The target was a DUF6985 domain-containing protein from Halomonas, and the sequence used may be just one domain of it. Its binding site combined strands bearing hydrophobic and acidic side chains with loops rich in acidic and aromatic residues.

Target sequence: MKMVRGVTDGEDGLEGEVYCALFERYIPFLSLERDPDGVQHCAAYLNELDDAVIDHLCQATEHYCQTYQSESGELPREFATPREVLTHITPSLLIVPHFEKATPVVHMELECDWEPEHGMEWVVRNRHVLYVGPFNGEDPWGSFSPKAVWNFA

The starting design was a 90-residue minibinder: MLKKGSKVKVTLEYDGETITLYPNVKLYVRRLDNVITRVGTAKFGEKPLNLAVRILPDGEATVRIFAEEPIDELKPYDKKKVKITIEKLD

Predicted structure:
């Protein structure tokens, strides 16, 4: 099975699809600096996430959902396990930065059914979940504050 | 062409009211379904904010305001489908 397929040179960068094993589907990618090696490395890293990282992503995503529902006055959803949240979200874009150093990232935009307007963003670097929250266009190489009111990581 | 670091004038119109912001583009992302997402950093008076804009194929947009201190003047536009105008500044 090809991990990366359908690569074309688009207006905003290299475009194509990457297989995402966590969701059992191909998802779009965008390589902003037209870095085909970076695409391969980020695609591989996406499919090598360990259970600890996935569990942290799910726990943070559940917290985002619960906080959104509390703030909107809706009844909170209860998940039997944090991983149940995966059935309420849809990966929509893998954003691939320039790969100049050895550490690939997962920088992903997702749709979520509780916040359809701005969805969700994940940033994972070096086995650390750095950002989970509404899409804010985070820099995957930047610094992340655990005290930001919109970062649930 | 808008890219990270571009300076823009953004005008939002909702329910007959308008407001103008002058963001610096933080991230420019295009999605395969012809929806475009842009994020910029701005200030309203002294209050810093991020503005995320998801531009729809019909030219309207949805916006979200990310501010640690609430900005009452911007609340009517937050999480709303708005009419948007973006002008690149040099």
């Amino acid at each position: 099975m090809k991990m990366v397929r359908g690569v074309t040179d688009g207006e905003d960068g290299l475009e194509g699809e990457v297989y995402c094993a966590l969701f059992e589907r191909y998802i779009p990618f965008l390589s902003l600096e037209r870095d085909p090696d970076g695409v391969q490395h980020c695609a591989a890293y996406l499919n090598e996430l360990d259970d600890a990282v996935i569990d942290h992503l799910c726990q943070a995503t559940e917290h985002y959902c619960q906080t959104y529902q509390s703030e909107s006055g809706e009844l909170p959803r209860e998940f039997a396990t944090p991983r149940e949240v995966l059935t309420h979200i849809t990966p929509s874009l893998l954003i691939v930065p320039h790969f100049e150093k050895a550490t690939p990232v997962v920088h992903m935009e997702l749709e979520c059914d509780w916040e359809p307007e701005h969805g969700m963003e994940w940033v994972v670097r070096n086995r650390h979940v750095l950002y989970v929250g509404p899409f804010n266009g985070e820099d995957p190489w930047g610094s992340f504050s655990p005290k930001a009111v919109w970062n649930f990581a | 062409m808008l890219k990270k670091g571009s300076k823009v004038k953004v005008t939002l119109e909702y329910d007959g009211e308008t407001i103008t912001l002058y963001p610096n583009v933080k991230l420019y992302v295009r999605r395969l379904d012809n929806v475009i997402t842009r994020v910029g950093t701005a200030k309203f008076g002294e209050k810093p904010l991020n503005l995320a804009v998801r531009i729809l194929p019909d030219g309207e947009a949805t916006v979200r305001i990310f501010a640690e201190e609430p900005i009452d003047e911007l609340k009517p536009y937050d999480k709303k489908k708005v009419k948007i105008t973006i002008e690149k500044l040099d």

None of these binders was made or assayed, so every structure and outcome here is a prediction.

The binder met the site mainly through its strands. Its arginines faced the target's Asp12, Glu109, Glu111 and Glu115, while other side chains lay along the target loops carrying His118 and Phe135. Each round mutated the working design, the best binder so far, and was judged against it. Mutated residues always belong to the binder, and their contact partners to the target.

Round 1 changed asparagine 50 to histidine and arginine 54 to lysine. Asn50 had hydrogen-bonded to the target's Asn136, while Arg54 had formed a salt bridge with Glu111 and hydrogen bonds to the backbone of Pro116 and Glu117. The variant ranked worse, with no reliable binding pose. Lysine keeps the charge but lacks arginine's broad hydrogen-bonding group, a possible cause, though the histidine could also have been responsible.

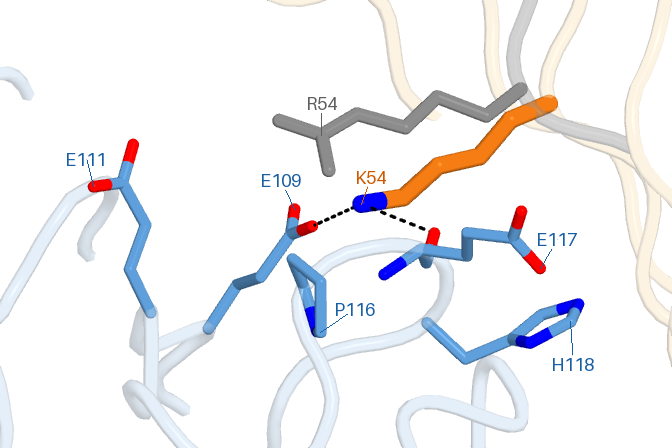
Arginine 54 to lysine near the target's Glu109, Glu111, Pro116, Glu117 and His118, with the old side chain gray, the new one orange and target residues blue. These views use one predicted model apiece and draw its polar contacts as dashes; the text goes by what most predictions agree on, which may be fewer bonds.

Round 2 paired proline 23 to alanine with threonine 37 to glutamine, both in strands. Pro23 had no steady partner, and Thr37 had rested against the target's Phe135. This design scored far above the start and became the working design. Gln37 kept the Phe135 contact and also packed against and hydrogen-bonded to Glu109, while the binder's Arg54 gained a salt bridge to that same glutamate. The longer polar side chain plausibly tied the target's aromatic and acidic patches together. Ala23 stayed off the interface, but may have helped the strand itself.

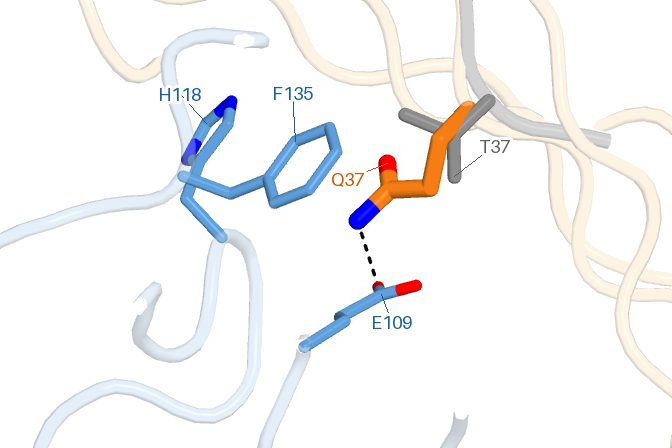
Threonine 37 to glutamine, with the target's Glu109, His118 and Phe135.

Round 3 combined threonine 62 to histidine, phenylalanine 66 to histidine and glutamate 68 to glycine. Thr62 had touched the target's Glu117 and hydrogen-bonded to its backbone, Phe66 had lain against Pro134, Asn136 and Trp150, and Glu68 against Trp150. The calculation strongly disfavored the set. His62 lost the hydrogen bond, His66 kept only Asn136, and Gly68 had no steady contact. The binder's Asn50 also let go of Asn136. Lost packing around the target's proline and tryptophan probably contributed.

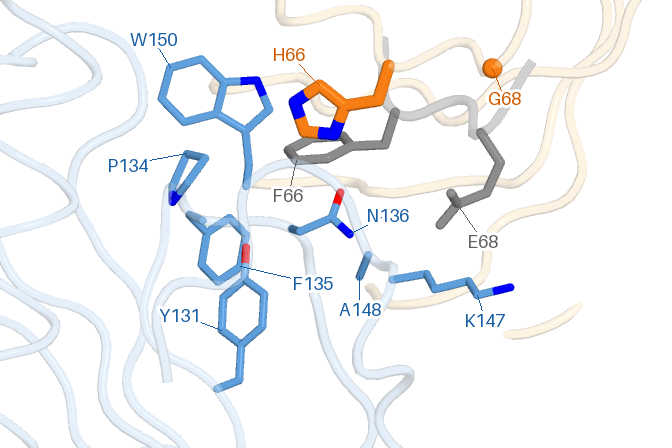
Phenylalanine 66 to histidine and glutamate 68 to glycine, near the target's Pro134, Phe135, Asn136 and Trp150.

In round 4, arginine 31 went to glutamate and glutamate 68 to tyrosine. Arg31 had touched the target's Ser92 and formed salt bridges with Glu109 and Glu111; the loop residue Glu68 had leaned on Trp150. The result ranked far lower, and no dependable complex emerged. Placing a negative charge opposite the target's glutamates would be expected to repel them, although the tyrosine may have added to the loss.

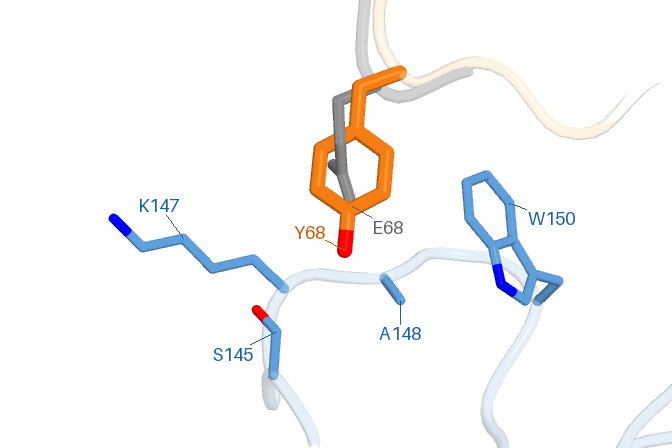
Glutamate 68 to tyrosine beside the target's Lys147, Ala148 and Trp150.

Round 5 brought alanine 52 to methionine and alanine 67 to glutamate. Ala52, in a strand, had only grazed the target's His118 and Phe135, and Ala67, in a loop, had brushed Trp150. The pair scored far below the working design and could not be placed on the target with confidence. A faint contact need not mean spare room, and methionine may have crowded the target's loops.

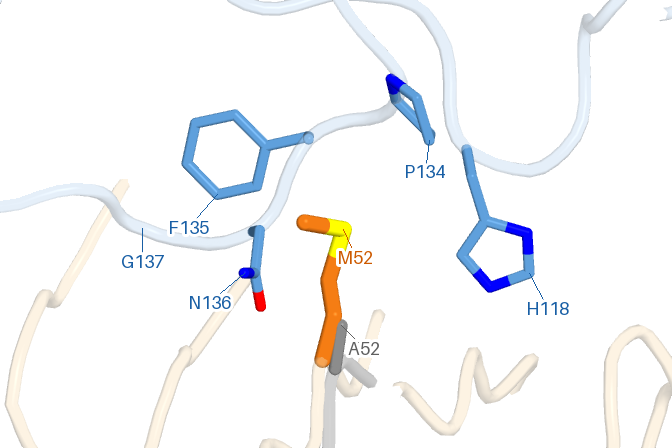
Alanine 52 to methionine, laid onto the earlier design's pose, near the target's His118 and Phe135.

The mutations of round 6 were valine 29 to lysine and phenylalanine 66 to asparagine. Val29 had sat against the target's Leu30 and Leu93, and Phe66 against Pro134, Asn136 and Trp150. The variant ranked far worse, with its pose unresolved. Both mutations put polar groups on largely hydrophobic surfaces, where shedding water would probably cost more than it returned.

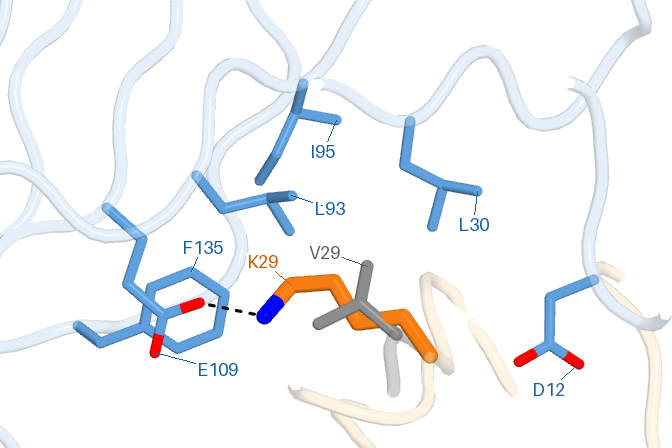
Valine 29 to lysine, with the target's Leu30, Leu93 and Ile95.

Round 7 took arginine 30 to alanine and alanine 52 to leucine. Arg30 had made a salt bridge with the target's Asp12, and Ala52 had lightly touched His118 and Phe135. This combination was heavily disfavored by the calculation and gave no trustworthy pose. Removing a charge pair and adding bulk at position 52 were both plausible causes.

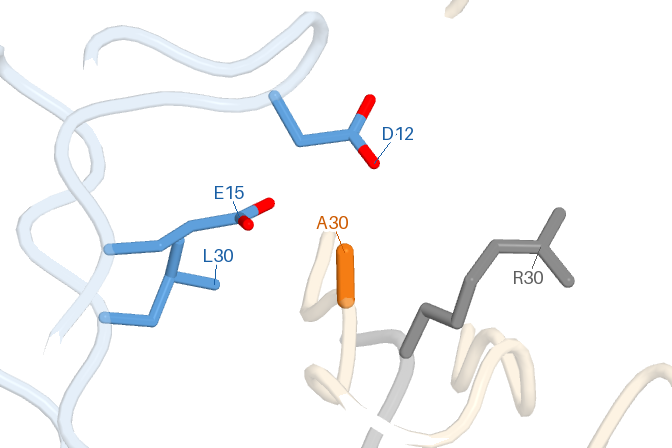
Arginine 30 to alanine near the target's Asp12, Glu15 and Leu30.

Round 8 tried threonine 62 to arginine with alanine 67 to leucine. Thr62 had held the backbone of the target's Glu117, while Ala67 had just reached Trp150. The design ranked far lower, and its placement was uncertain. Arginine beside a glutamate looks attractive on paper, but, like histidine earlier, it may have been too large here. The leucine's share was unknown.

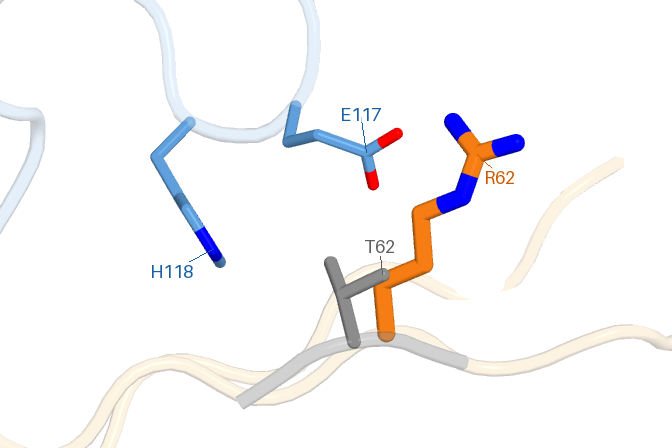
Threonine 62 to arginine beside the target's Glu117 and His118.

Round 9 changed valine 29 to isoleucine and threonine 62 to serine. The valine had packed against the target's Leu30 and Leu93, and the threonine had both touched and hydrogen-bonded to Glu117. The variant scored above the working design and replaced it. Ile29 kept both leucines and reached Ile95 as well, suggesting that an extra carbon filled this hydrophobic patch better. Ser62 stayed against Glu117, though without the hydrogen bond. Elsewhere, the binder's Lys79 gained a salt bridge to the target's Glu71, while the binder's Arg64 lost its bridge to Glu115 and Leu32 loosened from Pro28.

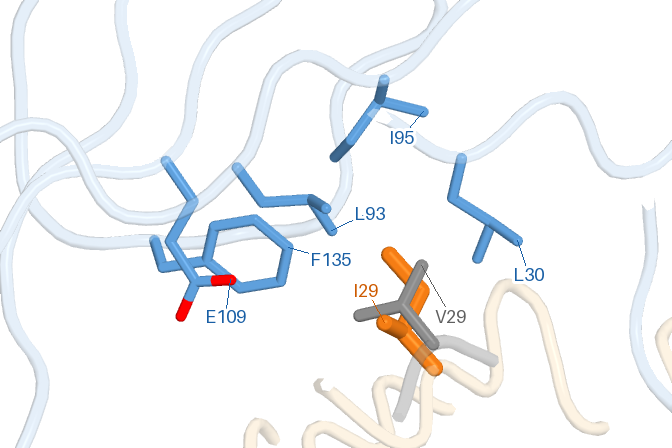
Valine 29 to isoleucine among the target's Leu30, Leu93 and Ile95.

Round 10 joined methionine 1 to lysine with arginine 64 to isoleucine. Met1 had skimmed the target's Glu11; Arg64 had lain against His118 and Pro134, with a backbone hydrogen bond to His118. The pair ranked far worse. Lys1 found no steady partner, and Ile64 kept the packing but lost the hydrogen bond. The binder's Ser62 also left Glu117. Since isoleucine offers the same backbone groups, its branched side chain may have acted indirectly, by shifting the strand.

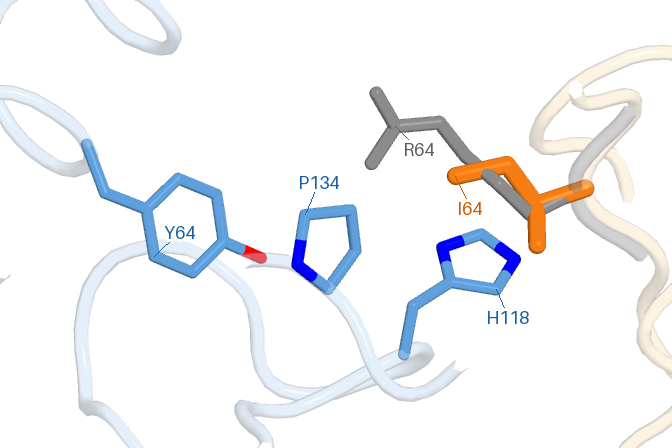
Arginine 64 to isoleucine, with the target's Tyr64, His118 and Pro134.

Round 11 comprised methionine 1 to lysine, leucine 32 to proline and leucine 56 to lysine. Met1 had only slight contact with the target's Glu11, as did the loop residue Leu32 with Glu15 and Pro28. Leu56, in a strand, had no steady partner. The calculation favored this variant, and all three mutations were carried forward. This time Lys1 formed salt bridges with Glu11 and Asp12, Pro32 packed against Pro28, and Lys56 paired with Glu117. The binder's Phe66 also reached Phe135, although its Glu60 came near the like-charged Glu117. Added positive charge probably suited the acidic loops, but no single mutation could be credited.

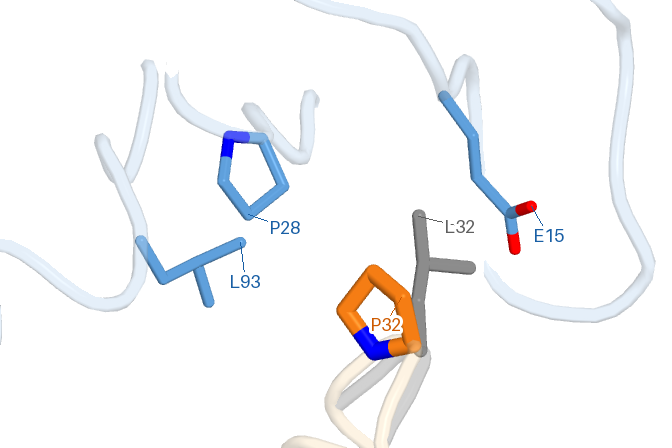
Leucine 32 to proline near the target's Glu15, Pro28 and Leu93.

Round 12 introduced phenylalanine 44 to valine, arginine 64 to isoleucine and glutamate 68 to tyrosine. Phe44 had no lasting target contact, Arg64 had engaged the target's His118 and Pro134, and Glu68 had touched Trp150. The variant fell far below the working design in score, without a credible pose. The mutations at 64 and 68 had each appeared in an earlier loss, and the valine might have disturbed the binder's own packing.

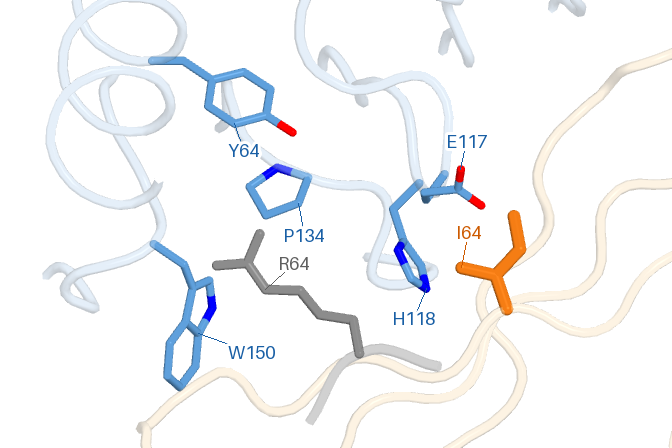
Arginine 64 to isoleucine, overlaid on the earlier design's pose, with the target's Glu117, His118 and Pro134.

Round 13 used just arginine 64 to isoleucine and glutamate 68 to tyrosine, replacing the same contacts with the target's His118, Pro134 and Trp150. It too ranked far lower and lacked a reliable pose. The valine at 44 was therefore unnecessary for such a loss, though the two remaining mutations could not be told apart.

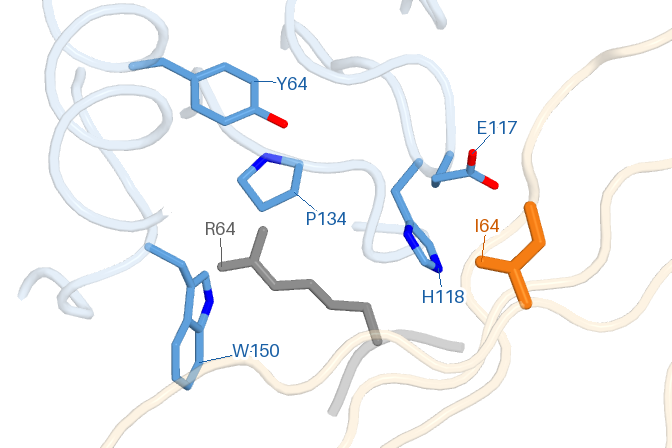
Arginine 64 to isoleucine, placed on the earlier design's pose, near the target's His118, Pro134 and Trp150.

Round 14 changed alanine 52 to serine and aspartate 90 to asparagine. By now Ala52 was making a backbone hydrogen bond to the target's His118, while the terminal Asp90 had no steady contact. The calculation strongly disfavored the pair and settled on no clear pose. Serine is only slightly larger than alanine, but a tight, sheltered position might accept neither its hydroxyl nor the bulk of methionine or leucine.

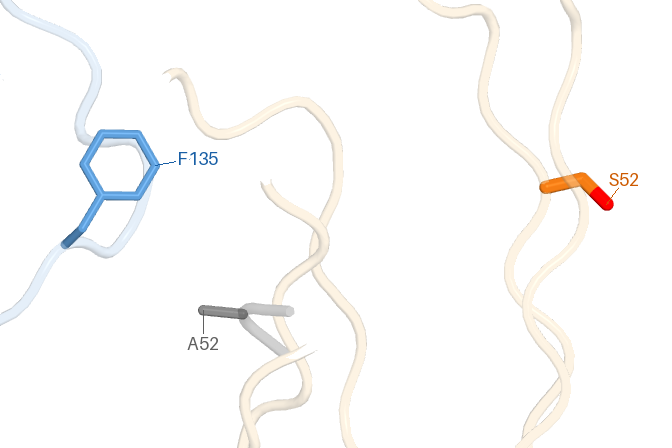
Alanine 52 to serine, laid onto the earlier design's pose, beside the target's Phe135.

In round 15, alanine 52 to serine came with glutamate 68 to tyrosine. The old residues had contacted the target's His118 and Trp150, respectively. The design ranked far worse, again with no dependable placement. Tyrosine might have been expected to stack on tryptophan, yet every variant carrying it fared poorly, always alongside another suspect mutation.

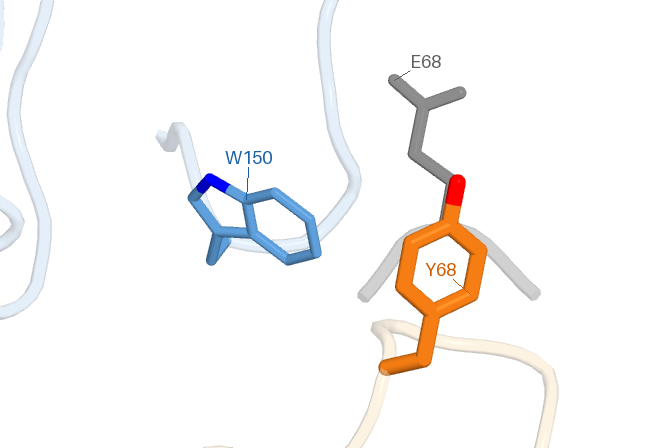
Glutamate 68 to tyrosine, overlaid on the earlier design's pose, next to the target's Trp150.

Round 16 combined phenylalanine 44 to valine with alanine 52 to serine. Phe44 had no steady partner, whereas the backbone of Ala52 had bonded to the target's His118. The variant scored far below the working design, and its pose was uncertain. Ser52 had now failed with three different companions, making it the likely common cause, although the contacts did not show why.

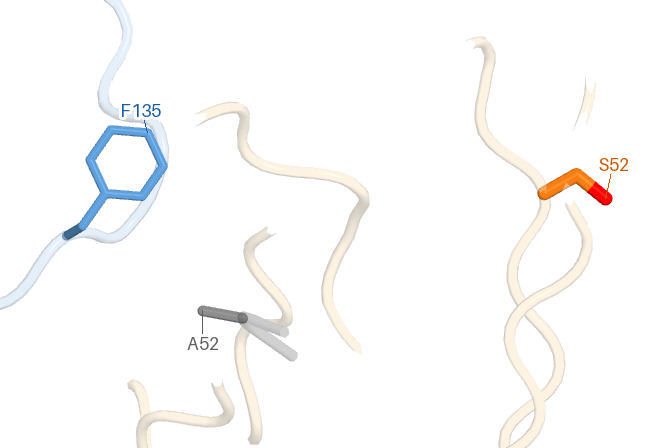
Alanine 52 to serine, placed on the earlier design's pose, with the target's Phe135.

The best design overall came from round 11. It ranked far better than the start and had a confidently predicted interface, in which the binder's Ser62 hydrogen-bonded to the backbone of the target's Glu117. It carried Lys1, Ala23, Ile29, Pro32, Gln37, Lys56 and Ser62.

Final sequence: KLKKGSKVKVTLEYDGETITLYANVKLYIRRPDNVIQRVGTAKFGEKPLNLAVRIKPDGEASVRIFAEEPIDELKPYDKKKVKITIEKLD

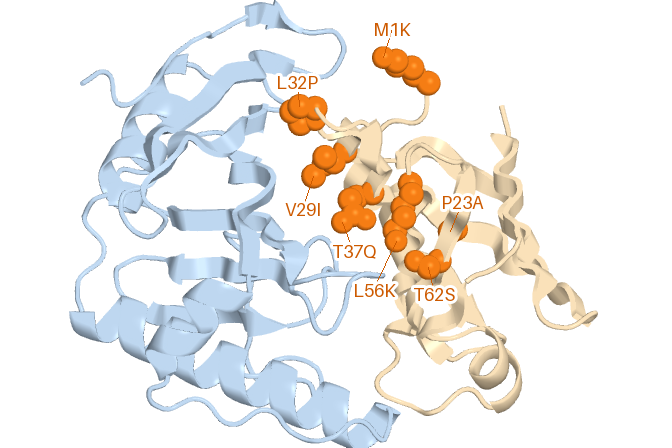
The whole final complex, with the target pale blue, the binder pale orange and side chains that differ from the start as orange spheres.

Taken together, the predictions favored a binder that met this target's acidic residues with positive charge: Arg31 and Arg54 at the target's Glu109 and Glu111, Lys56 and Lys81 at Glu117, and Lys1 at Glu11 and Asp12. They favored hydrophobic side chains on the nonpolar patches, with the binder's Ile29 on the target's Leu30, Leu93 and Ile95, Pro32 on Pro28, and Phe66 on Pro134, Phe135 and Trp150. Between these regions, the binder's Gln37 linked the target's Glu109 and Phe135, and Asn50 hydrogen-bonded to Asn136. Along the target's Glu117 and His118, the preferred binder residues were alanine at 52, a small hydroxyl side chain at 62 and arginine at 64.

The calculation disfavored designs with anything larger than alanine at binder positions 52 or 67, bulk at 62, polar replacements at 29 or 66, tyrosine or glycine at 68, or the loss of arginine at 30, 31, 54 or 64. Because the mutations always came in groups, these preferences were inferences, firmest where the same result recurred with different companions.